Scientist: The target is a response regulator transcription factor from Ferruginibacter, possibly just one domain of it: MTTILIVDDEPDLLRMVSIALSLENFETLTAATKNQAVAILHHAIPDLIILDVNLSGHDGRDFCKELKSNTAFKHIPVLLYSADQQKLADFELCNADAVLAKPFDIWQLTATVKRLAIKVRLT

The starting design is a 65-residue minibinder: MRRFRRSISELSLEELLEIFADGYKYFPDRDSFFRFVREFLRRRGGVSEEEIERFVAELERLLRR

Predicted complex (target, then binder):
């Protein structure tokens, strides 16, 4: 069973993304803050992390860099999303695996998740 | 630590209506939103095409208000 961690402080968006991923038979874990996401990572390693750039006073790009620098987590694909397209232009600096601009087509999000989950399986 | 509490099959149509109405603002346009809603209900199952169209009509009414 493929598990997706979603890190975003907007509960309505979390619900929409979670139900969309459930249709694809993904299990979802949600965190509203970086600290909650870290706590989850101590208990479960997801197959992919969806991460909002604007995260309750933190920059999700910095968190992505932290994840990619940690031997325990660096293999986990990270999908960043943001309403600020300028911030998305820097995604290679944090080694994110994909980016999406808000607002997005939810099927585009689920297709990207499926593609990255297949990529993780091959590596 | 927040988990999605219930499986997708346990959500009532009334609960889905509220979830979709709250989530509409995250879609780029109405067509993409309603395409998603219809396909979601078809894939989840347990509803006829007539029930799907009634659901969509009610959702459209909520979004106008």
């Amino acid at each position: 069973m493929t598990t997706i961690l979603i890190v975003d402080d907007e509960p309505d968006l979390l619900r929409m993304v979670s139900i969309a991923l459930s249709l694809e038979n993904f299990e979802t874990l949600t965190a509203a803050t970086k600290n909650q996401a870290v706590a989850i990572l101590h208990h479960a390693i997801p197959d992919l992390i969806i991460l909002d750039v604007n995260l309750s006073g933190h920059d999700g790009r910095d968190f992505c860099k932290e994840l990619k620098s940690n031997t325990a987590f660096k293999h986990i694909p990270v999908l960043l999303y943001s309403a600020d397209q300028q911030k998305l232009a820097d995604f290679e600096l944090c080694n994110a695996d994909a980016v999406l601009a808000k607002p997005f087509d939810i099927w585009q999000l689920t297709a990207t998740v499926k593609r990255l989950a297949i990529k993780v399986r091959l590596t | 630590m927040r988990r999605f509490r219930r499986s997708i099959s346990e959500l009532s149509l009334e609960e889905l209506l509220e979830i979709f109405a709250d989530g509409y603002k995250y879609f780029p346009d109405r067509d993409s939103f309603f395409r998603f809603v219809r396909e979601f209900l078809r894939r989840r199952g347990g509803v006829s095409e007539e029930e799907i169209e009634r659901f969509v009509a009610e959702l459209e009414r909520l979004l106008r208000r």

What is the site like?

Colleague: It is largely helical. The target's Met16, Ile19, Ala20, Leu23, Ile106 and Trp107 form a hydrophobic surface, bordered by Glu10, Asp12, Arg15 and Glu24. The binder covers it with two helices and lays a short strand beside the target's Leu29 and Thr30. All structures and binding effects here come from computation, not experiment.

Scientist: Tighter or looser binding after Arg2→Met in the binder's strand?

Colleague: Neither, really, in the prediction. Methionine keeps the backbone hydrogen bond to the target's Thr30 and adds contact with its Ile40, to no clear benefit. The starting design remains our template, which changes only when a mutant improves on it.

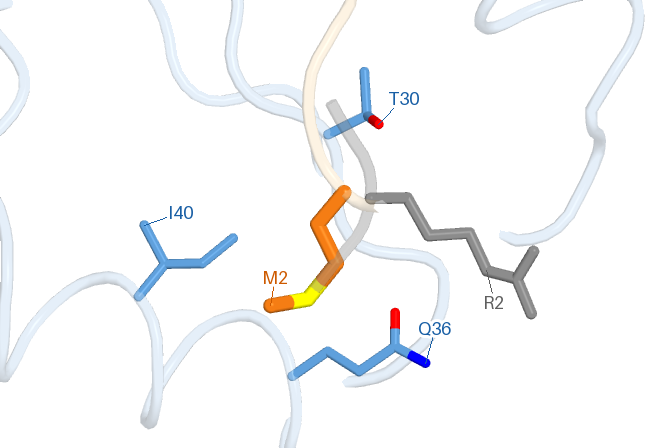
Arg2→Met, with the old side chain gray, the new one orange, and target residues Thr30, Gln36 and Ile40 blue. Only one of the repeated predictions is pictured each time, with dashes for its possible hydrogen bonds; the text follows the consensus of the predictions, so the two can differ.

Scientist: Is Arg2→Ala a stronger or weaker binder than the template?

Colleague: Neither, it is predicted to be about on par. The bond to the target's Thr30 uses the backbone and survives, so the long arginine side chain seems dispensable.

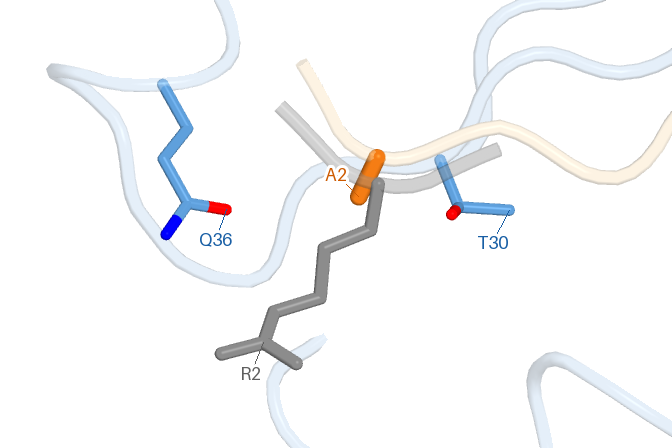
Arg2→Ala beside the target's Thr30 and Gln36.

Scientist: Estimate whether Arg43→His, in the second helix, improves, impairs or maintains binding.

Colleague: It is expected to impair it. Arginine lies against the target's Leu23 and Trp107 and forms a salt bridge with its Glu24. Histidine retains only Leu23, probably because it is shorter and mostly uncharged.

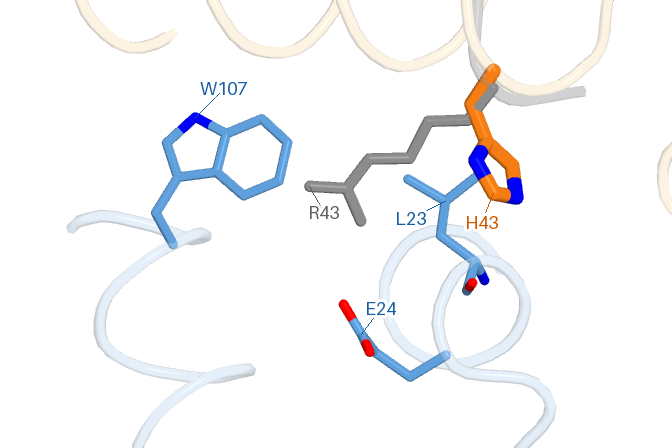
Arg43→His with the target's Leu23, Glu24 and Trp107.

Scientist: What is the predicted consequence of Tyr26→Asp in the first helix?

Colleague: Decline. Tyrosine rests on the target's Glu10, Asp12 and Leu13 and hydrogen-bonds to Glu10. Aspartate reaches only Leu13, and its negative charge is presumably unwelcome near those acidic residues.

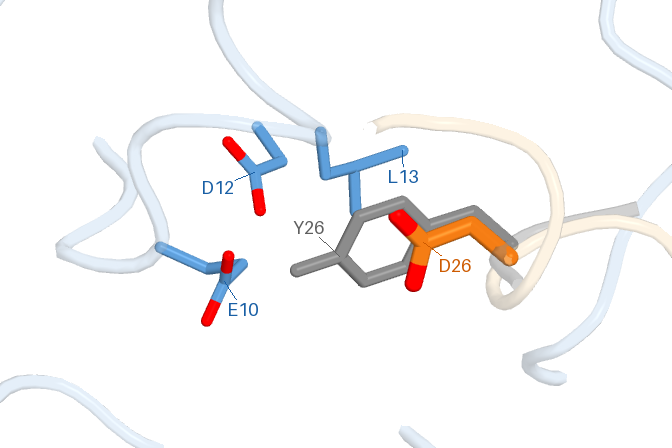
Tyr26→Asp near the target's Glu10, Asp12 and Leu13.

Scientist: I'm curious whether Tyr26→Val holds the target more firmly than the template does.

Colleague: No, about as firmly, as modelled. Valine gives up the target's Glu10 but still touches its Asp12 and Leu13, while packing shifts elsewhere. That suggests the hydrogen bond is optional, and that aspartate's trouble lies in its charge or poorer packing.

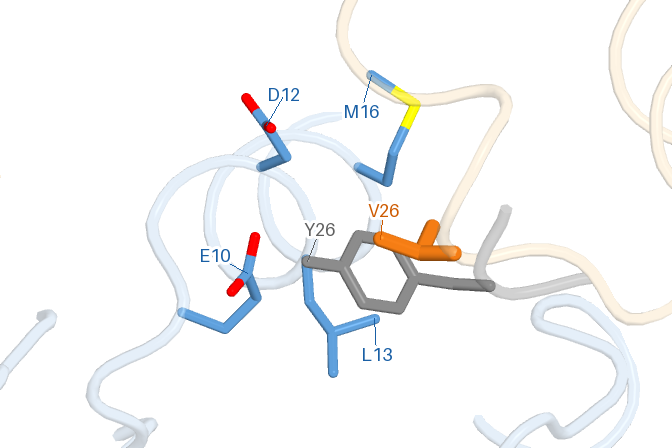
Tyr26→Val among the target's Glu10, Asp12, Leu13 and Met16.

Scientist: Is the Arg2→Leu mutant predicted to bind more strongly?

Colleague: No, it appears comparable. Leucine makes no lasting contact, losing even the backbone bond to the target's Thr30. Taken with methionine and alanine, this implies that the position contributes little.

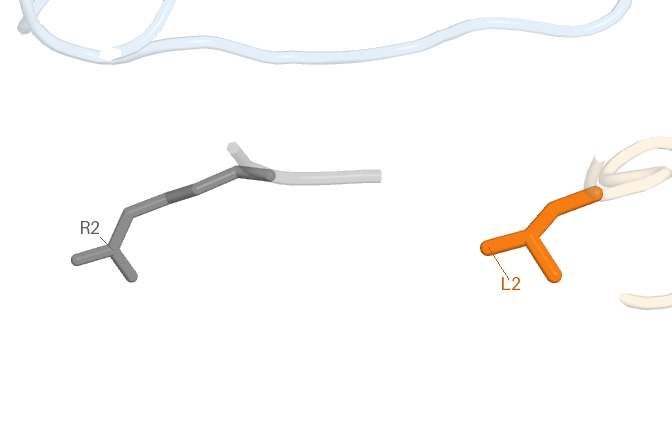
Arg2→Leu, with the old binder laid onto the new pose.

Scientist: Tighter or looser after Lys25→Arg in the first helix?

Colleague: Neither, by the prediction. Lysine forms a salt bridge with the target's Asp12, whereas arginine, despite the same charge, finds no stable partner. That bridge seems to be worth little.

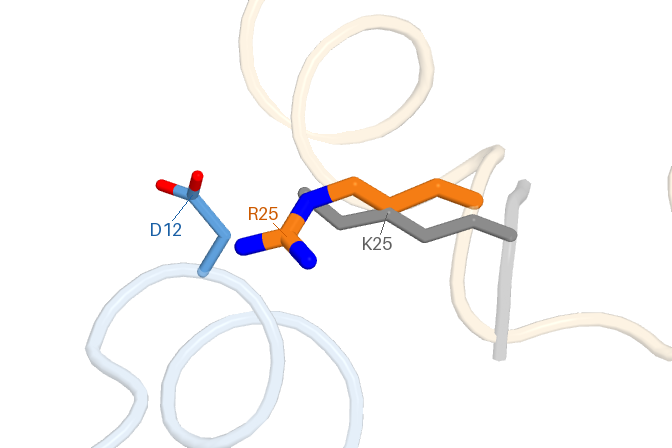
Lys25→Arg and the target's Asp12.

Scientist: Does Gly23→Ala, in the same helix, make a stronger or weaker binder?

Colleague: Neither, it is computed to be level with the template. Glycine only grazes the target's Met16, and alanine's methyl group settles against it. But the binder's Phe20, Phe27 and Phe36 lose some packing, which may offset the gain.

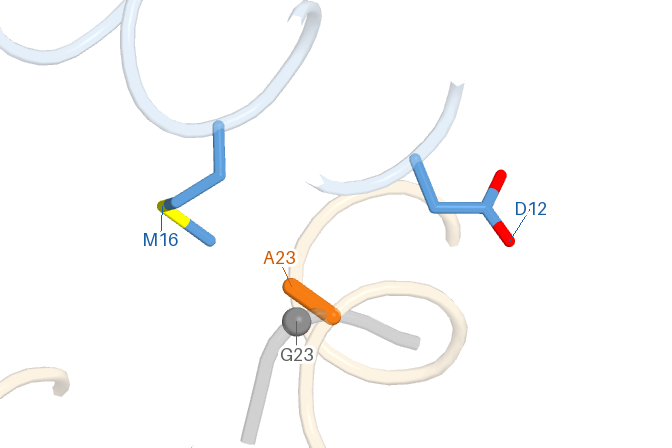
Gly23→Ala near the target's Asp12 and Met16.

Scientist: Would you expect Glu39→Gln, in the second helix, to improve, impair or maintain binding?

Colleague: Maintain it, going by the prediction. Both side chains lie on the target's Trp107. Glutamine adds a hydrogen bond to it, but the binder's Arg43 loses touch with that tryptophan, so it may be an even trade.

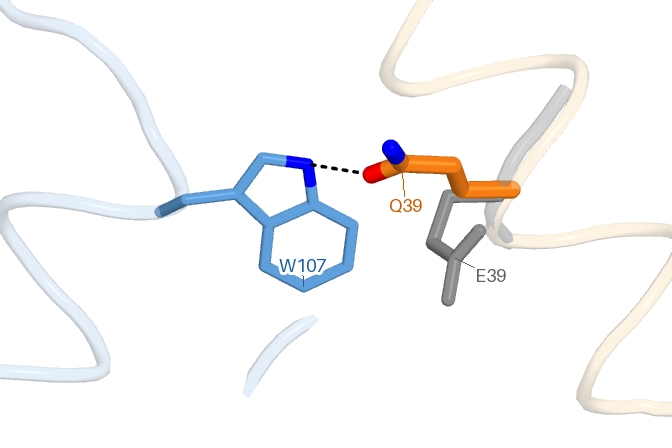
Glu39→Gln beside the target's Trp107.

Scientist: Give me a verdict on the modelled effect of Ile8→Val, in the loop after the strand.

Colleague: None. Isoleucine touches the target's Ile19 and Ser22, and valine its Ser22 and Leu23. Either branched side chain apparently suits this stretch of the target's helix.

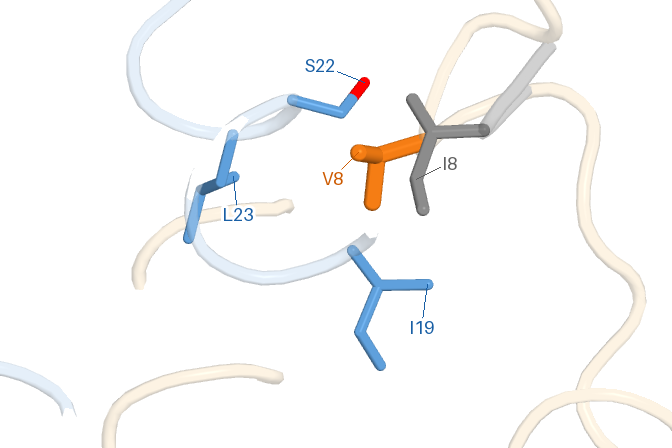
Ile8→Val with the target's Ile19, Ser22 and Leu23.

Scientist: I wonder whether Pro28→Ile, between the helices, leaves the target more firmly bound.

Colleague: No, the predicted hold is much the same. Proline touches the target's Pro103. Isoleucine also reaches its Phe104 and Asp105 and makes a backbone hydrogen bond with Phe104, plausibly through the amide hydrogen that proline lacks. However, the binder's Lys25 and Arg43 lose their salt bridges, perhaps cancelling the benefit.

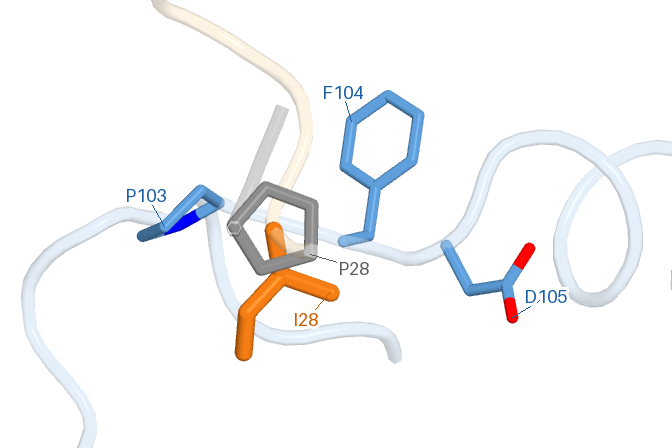
Pro28→Ile along the target's Pro103, Phe104 and Asp105.

Scientist: Is Met1→Tyr, at the binder's tip, predicted to bind more strongly?

Colleague: No, it looks comparable. Methionine just brushes the target's Ile40 and His43, while tyrosine sits against its Leu29 and Ile40. Extra contact at a chain end, where residues are often mobile, may count for little.

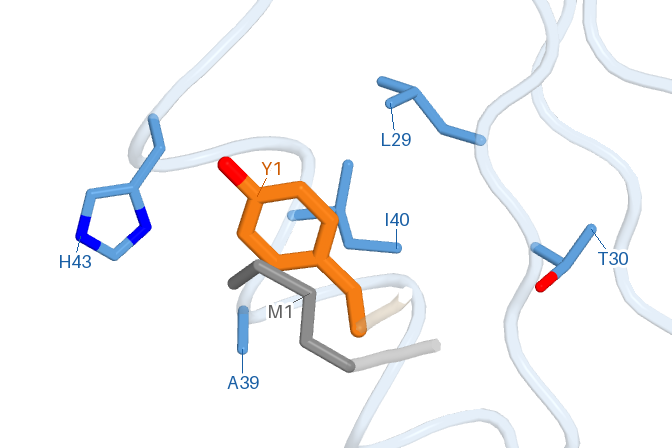
Met1→Tyr near the target's Leu29, Ile40 and His43.

Scientist: Tighter or looser after Phe36→Tyr in the second helix?

Colleague: Tighter, the prediction says, and this mutant becomes the template. The ring stays on the target's Met16, Ile106 and Trp107, though it leaves Ala20 in this model. Meanwhile the binder's Ile19 gains the target's Met16 and Ile19, and the binder's Ile8 and Arg43 lose some packing. The added hydroxyl shows no hydrogen bond to the target here. It may alter how the helices sit, but the contacts don't settle the reason.

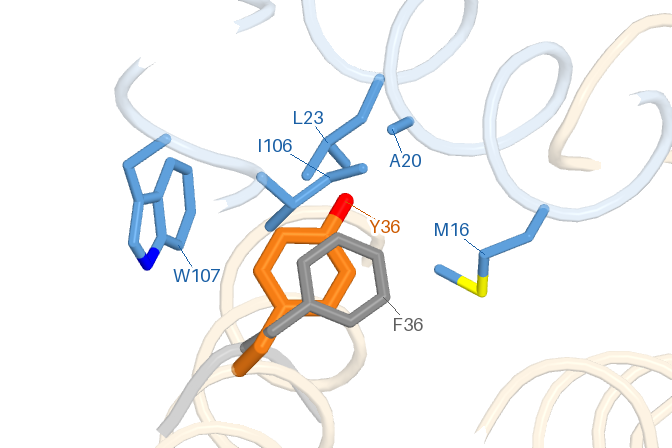
Phe36→Tyr among the target's Met16, Ala20, Leu23, Ile106 and Trp107.

Scientist: Is Phe40→Leu, a turn further along, stronger or weaker than this new template?

Colleague: Far weaker, as predicted. Leucine still touches the target's Ile19 and Leu23, and elsewhere contacts both come and go, so they don't explain so large a drop. Possibly the smaller side chain fills this hydrophobic space less completely than the ring.

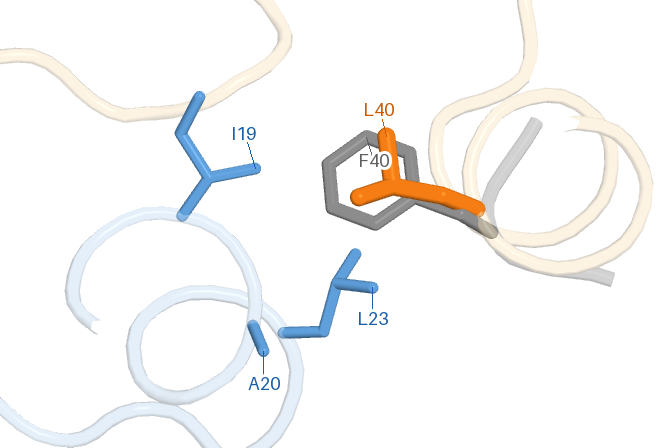
Phe40→Leu facing the target's Ile19, Ala20 and Leu23.

Scientist: What is your estimate for Tyr26→Phe: improves, impairs or maintains?

Colleague: Likely maintains, according to the model. Both rings cover the target's Glu10, Asp12 and Leu13, and in this template tyrosine shows no hydrogen bond to Glu10 anyway. As with valine, the hydroxyl seems unnecessary.

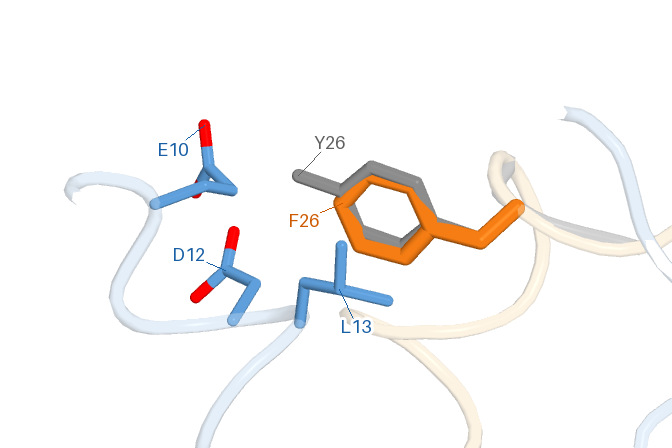
Tyr26→Phe beside the target's Glu10, Asp12 and Leu13.

Scientist: What is the computed effect of Phe4→Met in the strand?

Colleague: None. Phenylalanine meets the target's Ser18 and Ile19, and methionine only Ser18. Other binder residues also cover the target's Ile19, which may make this ring redundant.

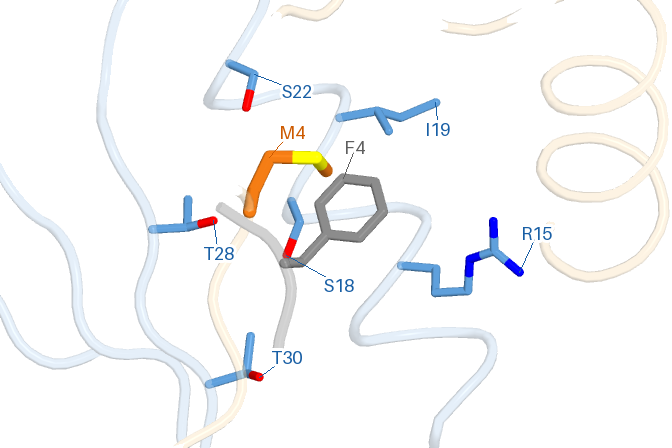
Phe4→Met with the target's Arg15, Ser18, Ile19 and Ser22.

Scientist: I'm curious whether the binder's Ile19→Phe, in its first helix, gives a firmer hold than the template.

Colleague: No, the predicted hold is far less firm. Isoleucine fits against the target's Arg15, Met16 and Ile19. With phenylalanine the binder cannot be placed reliably, so there are no new contacts to interpret. The ring may simply be too bulky there.

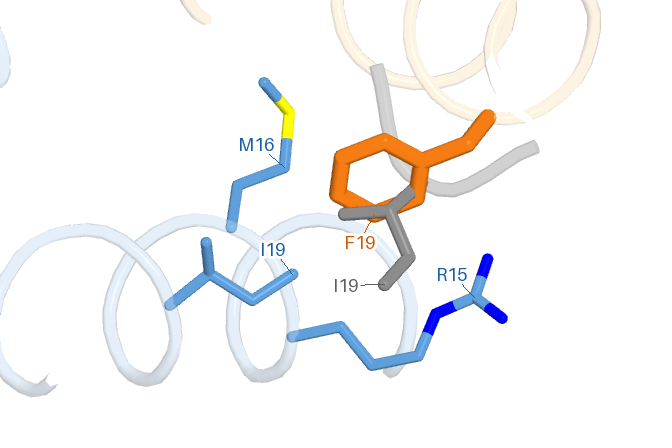
The binder's Ile19→Phe with the target's Arg15, Met16 and Ile19.

Scientist: Is Ser32→Gln, in the second helix, predicted to bind more strongly?

Colleague: Yes, it appears to, and the mutation joins Tyr36 in the template. Serine has no consistent contact, whereas glutamine reaches the target's Asp105 and Trp107. The binder's Glu39 also gains a hydrogen bond to that tryptophan. A longer polar side chain probably suits this partly charged, partly aromatic edge.

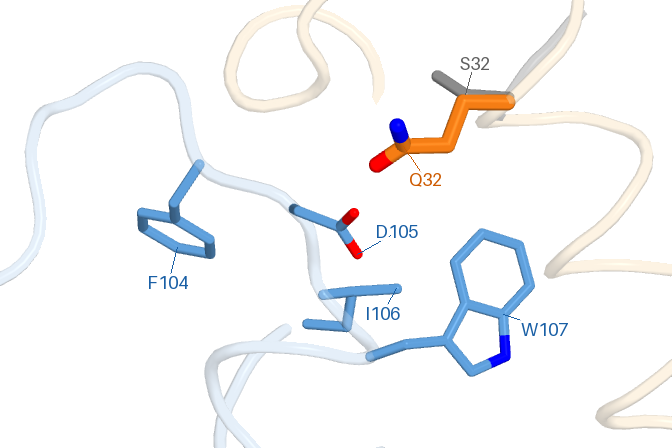
Ser32→Gln near the target's Phe104, Asp105, Ile106 and Trp107.

Scientist: With Gln32 in place, tighter or looser after Tyr36→Phe?

Colleague: Much looser, in the prediction. Phenylalanine keeps the target's Met16, Ile106 and Trp107 but lacks the Ala20 contact that tyrosine makes in this template. The binder's Gln32 also loses its contacts, and its Glu39 the hydrogen bond. I infer that tyrosine helps position this helix so those neighbours can engage.

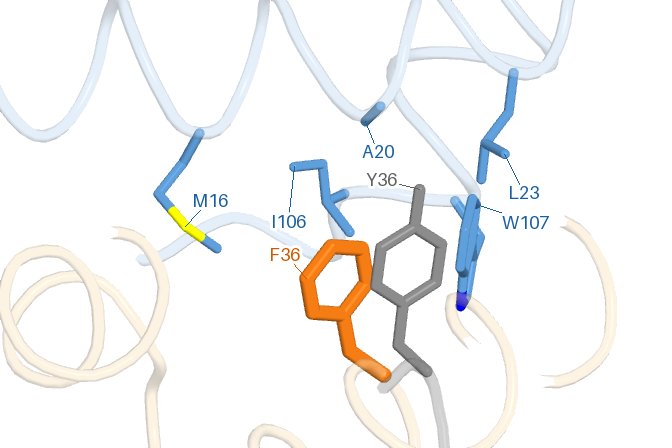
Tyr36→Phe among the target's Met16, Ala20, Leu23, Ile106 and Trp107.

Scientist: Which design comes out best overall?

Colleague: The Ser32→Gln/Phe36→Tyr mutant, which has a confidently modelled interface and is predicted to bind far better than the starting design: MRRFRRSISELSLEELLEIFADGYKYFPDRDQFFRYVREFLRRRGGVSEEEIERFVAELERLLRR

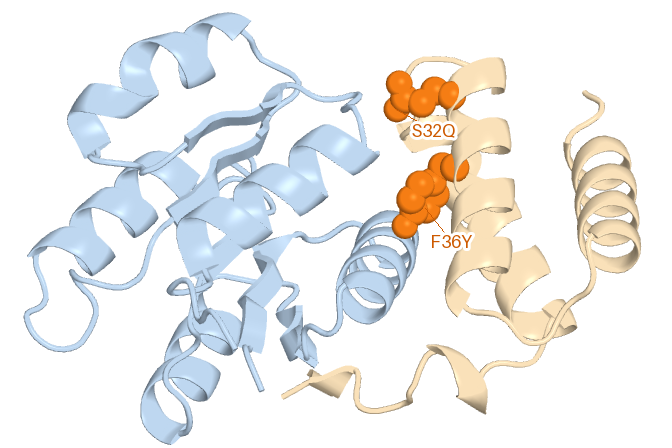
The final complex, with the target pale blue, the binder pale orange, and the Ser32→Gln/Phe36→Tyr side chains as orange spheres.

Scientist: So what does this target want from a binder?

Colleague: The predictions favor closely fitted cover for its hydrophobic surface. On the binder, that means isoleucine at 19 against the target's Arg15 and Ile19, phenylalanine at 40 over its Ile19 and Leu23, and tyrosine at 36 among its Met16, Ile106 and Trp107. Around that core they favor long polar side chains: glutamine at 32, together with Tyr36, reaching the target's Asp105 and Trp107, and arginine at 43 pairing with its Glu24. Binder position 26 accepts uncharged packing from tyrosine, phenylalanine or valine.

They argue against aspartate at 26, histidine at 43 and, most strongly, phenylalanine at 19, leucine at 40, or removing the hydroxyl at 36 once Gln32 is present. The mutations tried in the strand and loops, and at 23, 25 and 39, leave predicted binding about the same, even when they add contacts.